# Designing a minibinder against DsbH

This site on DsbH, a disulfide bond reductase from Chlamydia pneumoniae, poses a mixed chemical problem. Greasy methionine and aromatic side chains lie beside charged residues and polar backbone groups, so a binder must cover the former without leaving the latter short of partners.

Target sequence: ARRRASGENLQQTRPIAAANLQWESYAEALEHSKQDHKPICLFFTGSDWCMWCIKMQDQILQSSEFKHFAGVHLHMVEVDFPQKNHQPEEQRQKNQELKAQYKVTGFPELVFIDAEGKQLARMGFEPGGGAAYVSKVKSALKLR

Starting binder, 63 residues: QSLRDFLIDLFEDFFEYFVYKKTGKSVGQLSSEEFQKYANDFQEEWNEFMEEFFRRLERRRRQ

This is the structural model for those sequences.
């Protein structure tokens, strides 16, 4: 499809595909959430060793249903704990702080917070694909 | 087919075997609570296996 998201008026020839997830830093997500009141979704993951996390990414987060939902309702933050790939020390320390703050003990886990950092909900990996997952997230966040 | 895709497929096949050996069921027959328990257990087993596998592979490369 040639039609692009947000602000462009291109000639319409096809339905618009879901836009890719926009990953924000934690600091950016807090600032944006204060402005638009959308929840922040913290994705706790082990990108290079956690097989359920890889399945989560491929089967849920990359689904059209999740991409669309997240683009409308969420600020997405990746909180990664790689074992093989390099990670800047500042980022590693911040991610460890977030893991401790929200008492995350297993991966993958989505922790949804408001602009003040208050936990709204949390969900782990579940089979069933993106549409089913989004339905459960909506229920957990009390969205329609 | 990438190595990543191969390892995902292998992980899924071994998870099915793991569940069958523990319960006599296929993964599709598990309740949500059973799935979460066995998924967590298997992730731990898989990580231990892969660490041992790569440790042994590295020893052979040095010989």
């Amino acid at each position: 499809a040639r039609r692009r998201a947000s602000g462009e008026n291109l000639q319409q020839t096809r339905p618009i595909a879901a836009a890719n997830l926009q990953w924000e830093s934690y600091a950016e997500a807090l600032e944006h959430s204060k402005q638009d009141h959308k929840p922040i979704c913290l994705f706790f993951t082990g990108s290079d060793w956690c097989m359920w996390c890889i399945k989560m990414q491929d089967q849920i987060l990359q689904s059209s249903e999740f991409k669309h939902f997240a683009g409308v309702h969420l600020h997405m933050v990746e909180v990664d704990f790689p074992q093989k790939n390099h990670q800047p020390e500042e980022q590693r320390q911040k991610n460890q702080e977030l893991k401790a703050q929200y008492k995350v003990t297993g991966f993958p886990e989505l922790v949804f917070i408001d602009a003040e950092g208050k936990q709204l909900a949390r969900m782990g990996f579940e089979p069933g694909g993106g549409a089913a997952y989004v339905s459960k997230v909506k229920s957990a966040l009390k969205l329609r | 087919q990438s190595l990543r895709d191969f390892l995902i497929d292998l992980f899924e096949d071994f998870f099915e075997y793991f569940v069958y050996k523990k319960t006599g069921k296929s993964v599709g027959q598990l309740s949500s609570e059973e799935f979460q328990k066995y998924a967590n257990d298997f992730q731990e087993e898989w990580n231990e296996f892969m660490e041992e596998f790569f440790r042994r592979l590295e020893r052979r490369r040095r010989q």

All structures and binding changes here are computed, not measured.

At the start, binder helix 1 lays I8, F11 and F15 over target M51 and W52, while its R4 and E12 form salt bridges with target D58 and K55. Helix 2 contributes F35, Q36, A39, Q43 and W46. Each candidate is made from and compared with the running best, initially this design.

## F15→Y/A39→M/Q43→I

Q: Up, down or flat: where does predicted binding go with F15→Y/A39→M/Q43→I?

A: Down. All three original residues touch target W52, and binder Q43 also hydrogen-bonds to the backbone of target M51 and W52. The candidate has no reliable modelled placement. Isoleucine's side chain cannot make those bonds and methionine may crowd the tryptophan, but their effects cannot be separated.

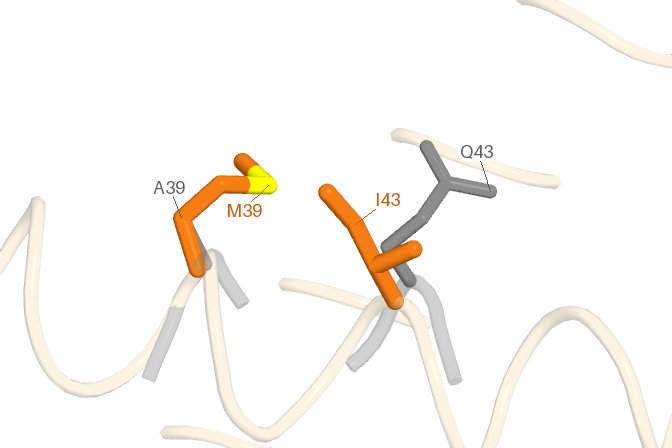
Close-up of Q43→I/A39→M, with old side chains gray, new ones orange and target residues, wherever drawn, blue. Dashes in these pictures mark polar contacts in a single prediction; the description keeps to bonds found in a majority of the models.

## K21→R/G28→P/E33→A

Q: Is K21→R/G28→P/E33→A predicted to be beneficial, detrimental or neutral?

A: Neutral. These binder positions, in helix 1, the loop and helix 2 respectively, have no consistent target contact before or after, which probably explains the tolerance. Binder Q43 gains packing against target M51 without evident benefit.

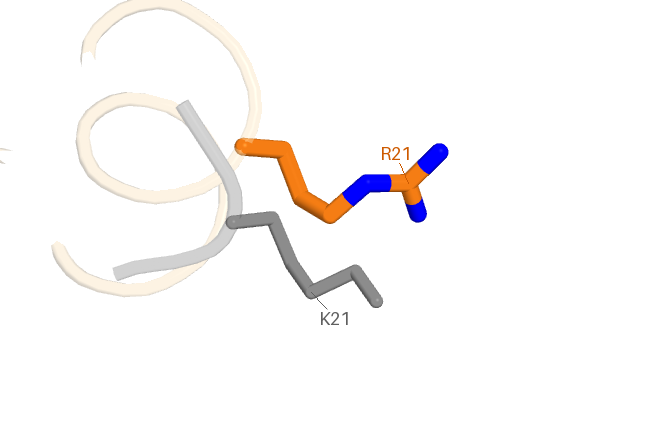
Close-up of K21→R.

## I8→V/Q43→Y/N47→I

Q: Does I8→V/Q43→Y/N47→I make a better predicted binder?

A: No, a worse one. Originally, binder I8 rests on target M51, binder Q43 bonds to the target backbone, and binder N47 grazes target W49. The new arrangement is uncertain. Valine offers less reach and tyrosine may be too bulky for glutamine's place, though neither is tested alone.

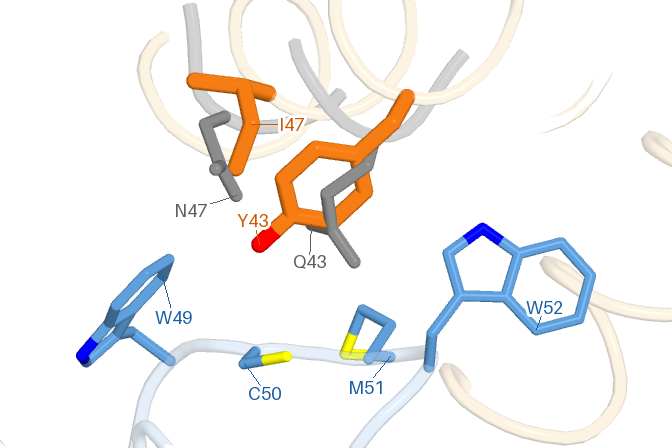
Q43→Y/N47→I with target W49, C50, M51 and W52.

## F11→S/F35→H/Q43→T

Q: Does F11→S/F35→H/Q43→T send computed binding up or down, or leave it flat?

A: Down. Binder F11 covers target M51 and W52, and binder F35 covers target W52, F125 and P127. With the replacements, no dependable pose emerges. Smaller, more polar residues plausibly give up this hydrophobic cover, while threonine may fall short of the target backbone.

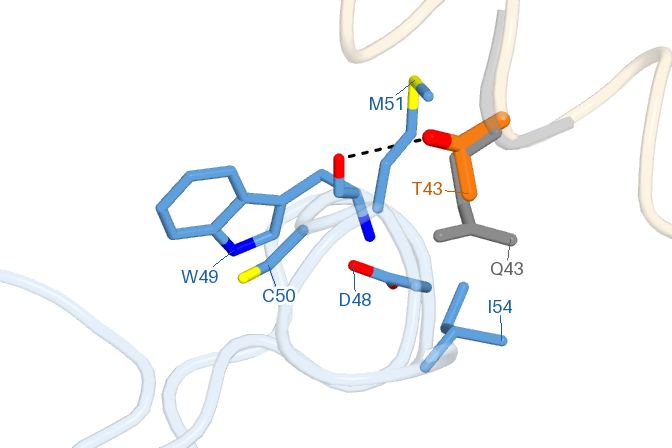
Q43→T with target D48, W49, C50, M51 and I54.

## E33→A

Q: Which label fits the prediction for E33→A: beneficial, detrimental or neutral?

A: Neutral. Neither glutamate nor alanine at this helix 2 position holds a contact with the target, so the negative charge appears dispensable.

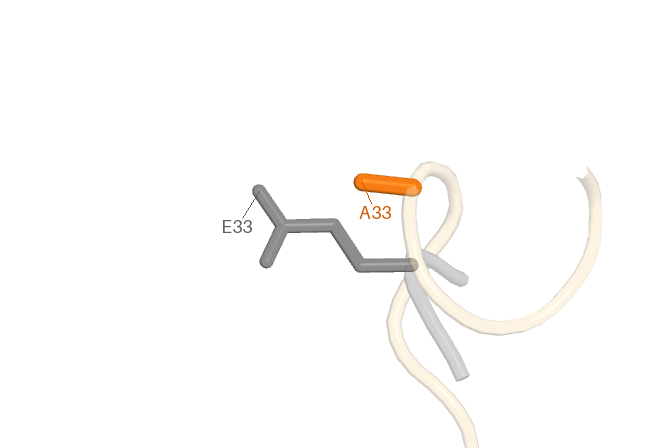
Close-up of E33→A.

## Q29→E

Q: Is the binder expected to be better with Q29→E?

A: No, it is about the same. This binder loop residue stays out of the interface in both forms. Elsewhere, binder R4 trades its salt bridge with target D58 for packing against target I54, binder F11 reaches target K55, and binder D5 comes near the like charge of target D58. These shifts may offset one another.

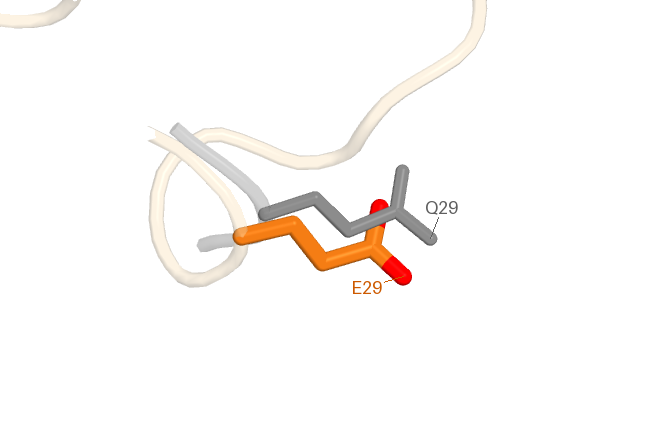
Close-up of Q29→E.

## F11→Q/F15→M/W46→V

Q: Up, down or flat: how does F11→Q/F15→M/W46→V affect modelled binding?

A: Down. The three original aromatic residues together cover target M51 and W52, and without them the binder cannot be placed with confidence. Losing broad rings from both helices probably leaves too little nonpolar surface against that pair.

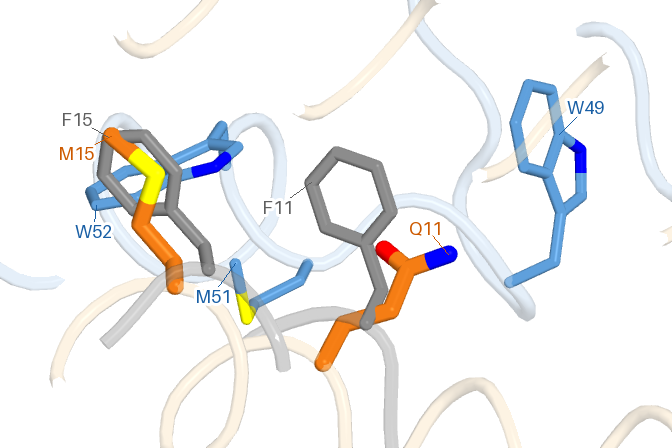
F11→Q/F15→M with target W49, M51 and W52.

## F35→A/A39→Y/Q43→R

Q: Is the computed effect of F35→A/A39→Y/Q43→R beneficial, detrimental or neutral?

A: Detrimental. The original residues line the face of helix 2 that meets target W52, and the new contacts are unresolved. Alanine may leave a gap, tyrosine may collide with the tryptophan, and arginine lacks glutamine's hydrogen-bond-accepting side chain. The starting design remains the running best.

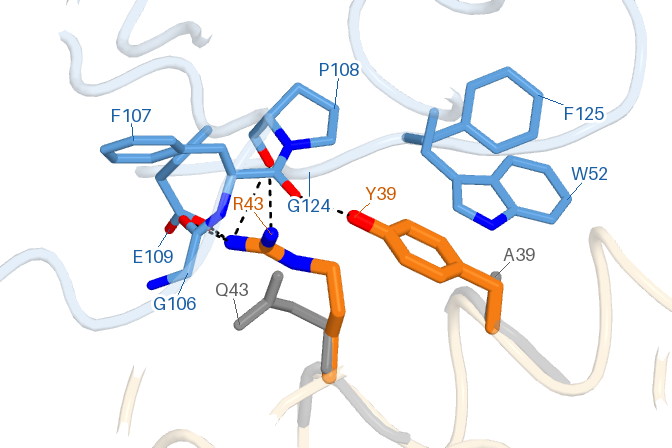
Q43→R/A39→Y with target residues including W52, G106, F107 and F125.

## I8→M/N40→H/M50→Q

Q: Does I8→M/N40→H/M50→Q improve the binder in the prediction?

A: Yes, it does, and this becomes the running best. Where binder I8 touches only target M51, the longer, flexible M8 also reaches target I54 and K55. On helix 2, Q50 now brushes target W49, M51 and K84, while binder position 40 still has no regular partner.

Binder R4 exchanges its salt bridge with target D58 for contact with target I54, and binder E12 loses packing against target K55 but keeps their salt bridge. Methionine's wider coverage is a plausible source of the gain, but all three replacements arrive together and are carried forward together.

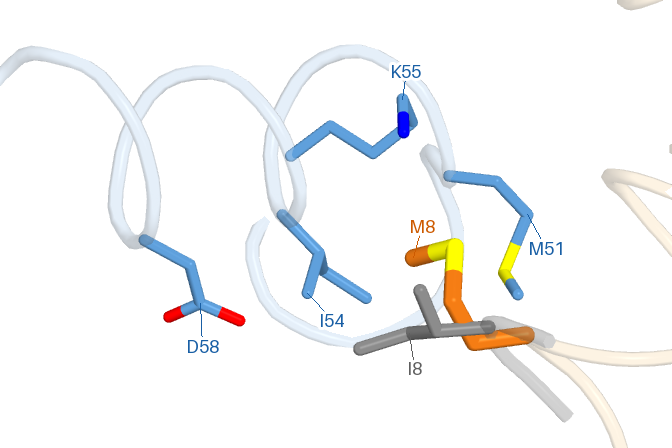
I8→M with target M51, I54, K55 and D58.

## W46→M

Q: With W46→M, is predicted binding up, down or flat?

A: Down. Binder W46, on helix 2, lies against target M51, and with methionine the pose becomes unreliable. Hydrophobicity alone seems insufficient: the target's methionine probably benefits from a broad aromatic face.

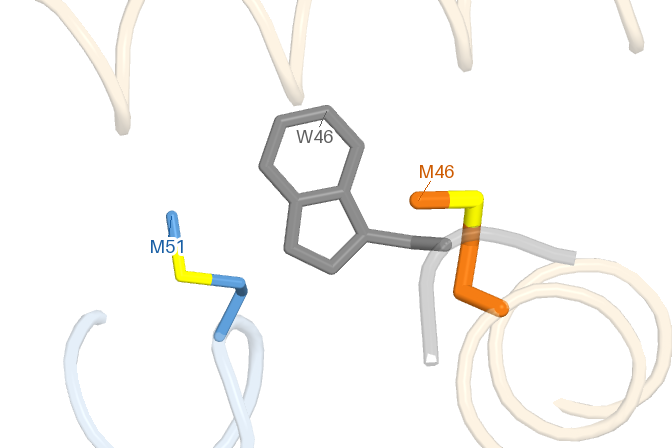
W46→M with target M51.

## L7→F/E12→D/E33→A

Q: Beneficial, detrimental or neutral: what is expected of L7→F/E12→D/E33→A?

A: Neutral. Binder position 7 only skims target M51 with either residue, binder D12 preserves the salt bridge to target K55, and binder position 33 remains uninvolved. Binder R4 regains its bridge to target D58, binder F11 meets target K55, and binder H40 bonds to the backbone of target T105. These additions bring no clear advantage, and the candidate is not kept.

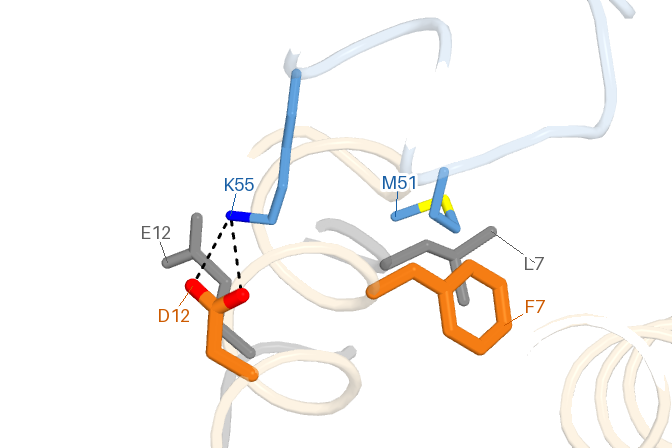
E12→D/L7→F with target M51 and K55.

## F11→L

Q: Does F11→L give a better binder in the model?

A: No, a far worse one. From helix 1, F11 spans target M51 and W52, whereas the leucine version finds no trustworthy placement. Because leucine is also hydrophobic, this single replacement suggests that the ring's size and flat shape matter.

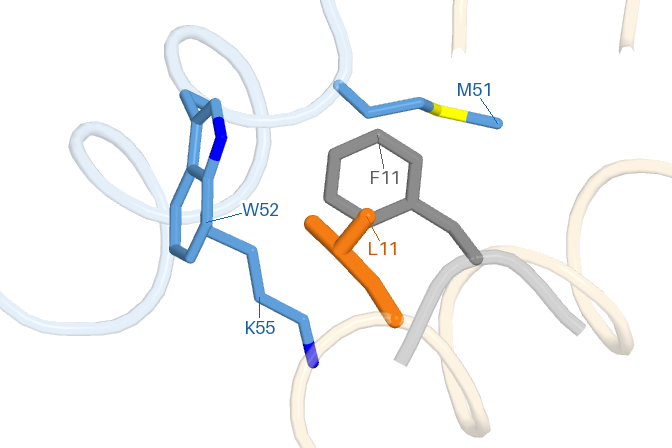
F11→L with target M51, W52 and K55.

## F11→N/Q43→M/Q50→Y

Q: Up, down or flat: what happens to computed binding with F11→N/Q43→M/Q50→Y?

A: Far down. The binder gives up its ring against target M51 and W52 and the amide that bonds to their backbone, while binder Q50 has only glancing contacts to lose. No new contacts can be assigned reliably. Removing the ring might suffice, given the leucine result, but the shares are unknown.

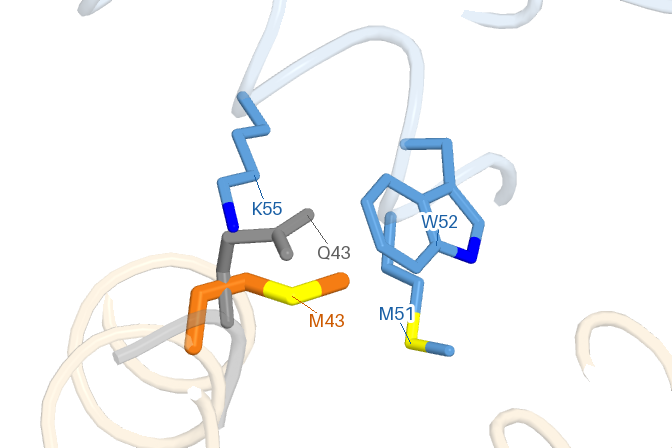
Q43→M with target M51, W52 and K55.

## F11→K/F35→I/N47→Y

Q: Is F11→K/F35→I/N47→Y modelled as beneficial, detrimental or neutral?

A: Strongly detrimental. In the running best, binder F11 and F35 both touch target W52, and binder N47 leans on target W49. The candidate's position is uncertain. Removing both rings while bringing a charge onto a greasy patch is a likely cause.

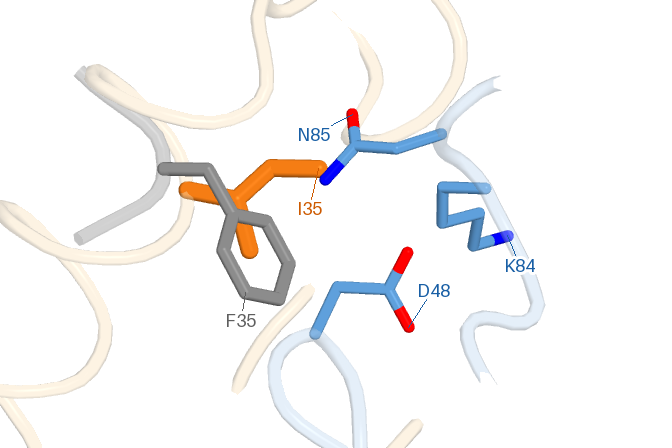
F35→I with target D48, K84 and N85.

## E12→W

Q: Is E12→W predicted to make a better binder?

A: No, a much worse one. Binder E12, on helix 1, pairs with the positive charge of target K55, and tryptophan yields no convincing pose. Aspartate keeps that bridge in an earlier neutral candidate, so negative charge probably matters, though tryptophan's bulk could also interfere.

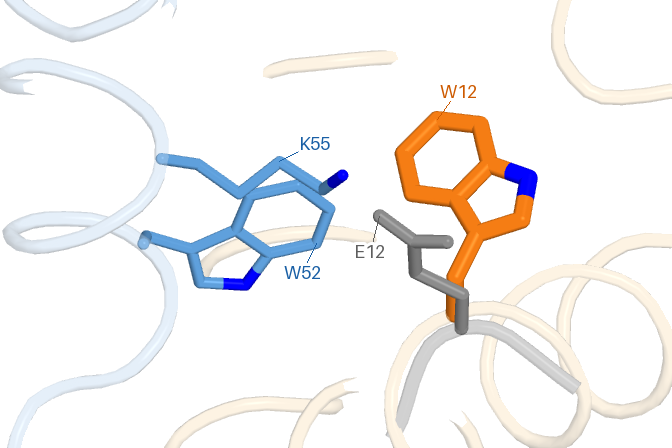
E12→W with target W52 and K55.

## F35→L/N47→V/F54→Q

Q: Is expected binding up, down or flat after F35→L/N47→V/F54→Q?

A: Down. Along helix 2, binder F35 nestles against target W52, F125 and P127, binder N47 meets target W49, and binder F54 grazes target K84. The new geometry is unreliable. Leucine may fit the ring-lined patch less well than phenylalanine, but either other replacement could contribute.

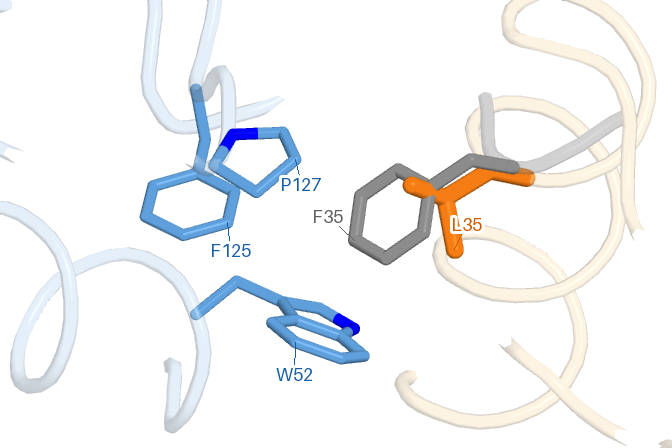
F35→L with target W52, F125 and P127.

## A39→G/D41→E/N47→R

Q: Which predicted label suits A39→G/D41→E/N47→R: beneficial, detrimental or neutral?

A: Beneficial, making this the running best. Binder G39 loses alanine's packing against target W52 but keeps the hydrogen bond from its own backbone to that residue. Binder position 41 stays off the interface, binder R47 retains contact with target W49, and binder Q43 gains a bond to the backbone of target F107. Removing a methyl group may let helix 2 settle more comfortably, although glycine is not tested alone.

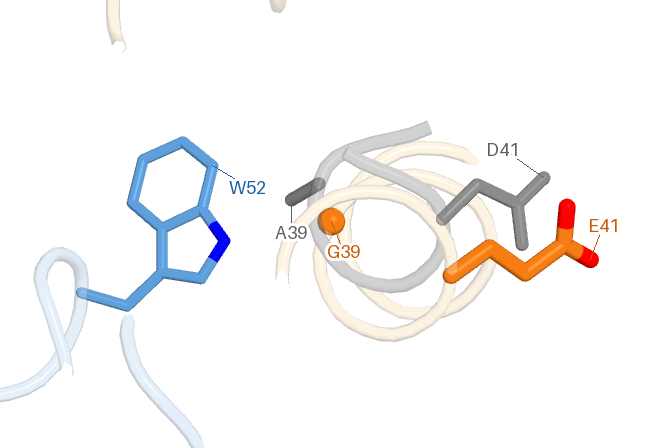
A39→G/D41→E with target W52.

## R47→N

Q: Does R47→N make the computed binder better?

A: Yes, slightly, and it becomes the running best. Both residues rest against target W49. Binder Q50 gains a hydrogen bond to that tryptophan's backbone, while binder Q43 loses its bond to target F107. Since this restores the original asparagine, the preceding gain appears to come from A39→G/D41→E and to need neither arginine nor the lost bond.

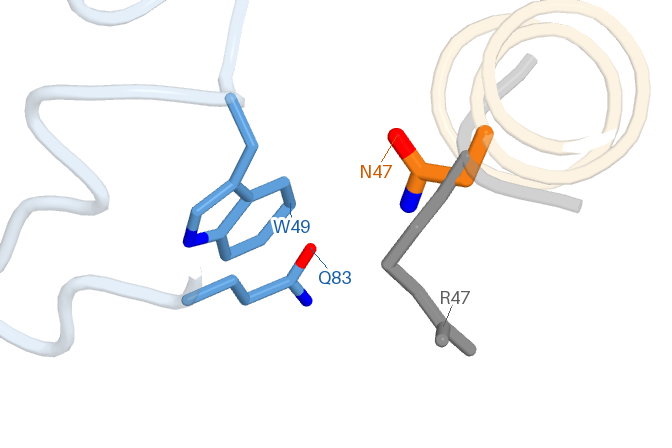
R47→N with target W49 and Q83.

## The overall best

Final sequence: QSLRDFLMDLFEDFFEYFVYKKTGKSVGQLSSEEFQKYGHEFQEEWNEFQEEFFRRLERRRRQ

This design carries I8→M/A39→G/N40→H/D41→E/M50→Q. It is predicted to bind far better than the start, with moderate confidence in the modelled interface. In that complex, binder H40 lies against target G106 and F107, binder S32 hydrogen-bonds to target E126, and binder Q36 keeps its bond to the backbone of target F125.

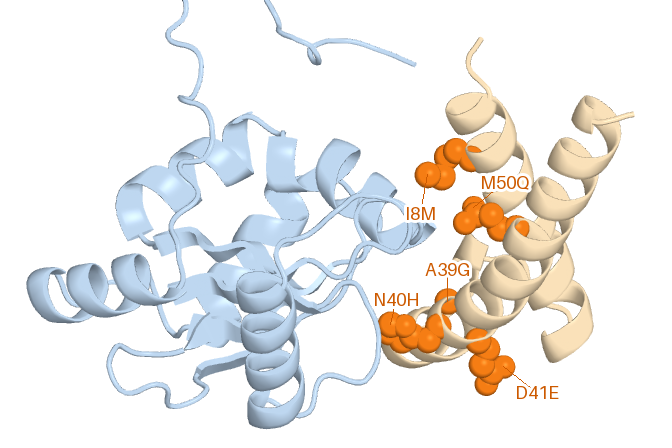
The whole final complex, with the target pale blue, the binder pale orange and side chains that differ from the start as orange spheres.

## What this target wants from a binder

The predictions favor aromatic cover around target M51 and W52. Single replacements support binder F11 most strongly and W46 clearly, while the evidence for binder F15 and F35 comes from contacts and grouped replacements.

They also favor an acidic residue at binder position 12, opposite target K55, and glutamine at binder position 43 to bond with the target backbone. Every candidate lacking that glutamine fares worse, though each carries other changes. Flexible methionine at binder position 8, glycine at 39, histidine at 40 and glutamine at 50 belong to favorable combinations, and asparagine slightly outdoes arginine at 47.

The predictions argue against trading the central rings for aliphatic or polar side chains, putting a bulky uncharged residue at binder position 12, and probably crowding position 39. Changes confined to binder positions 21, 28, 29 and 33, away from the interface, make little predicted difference.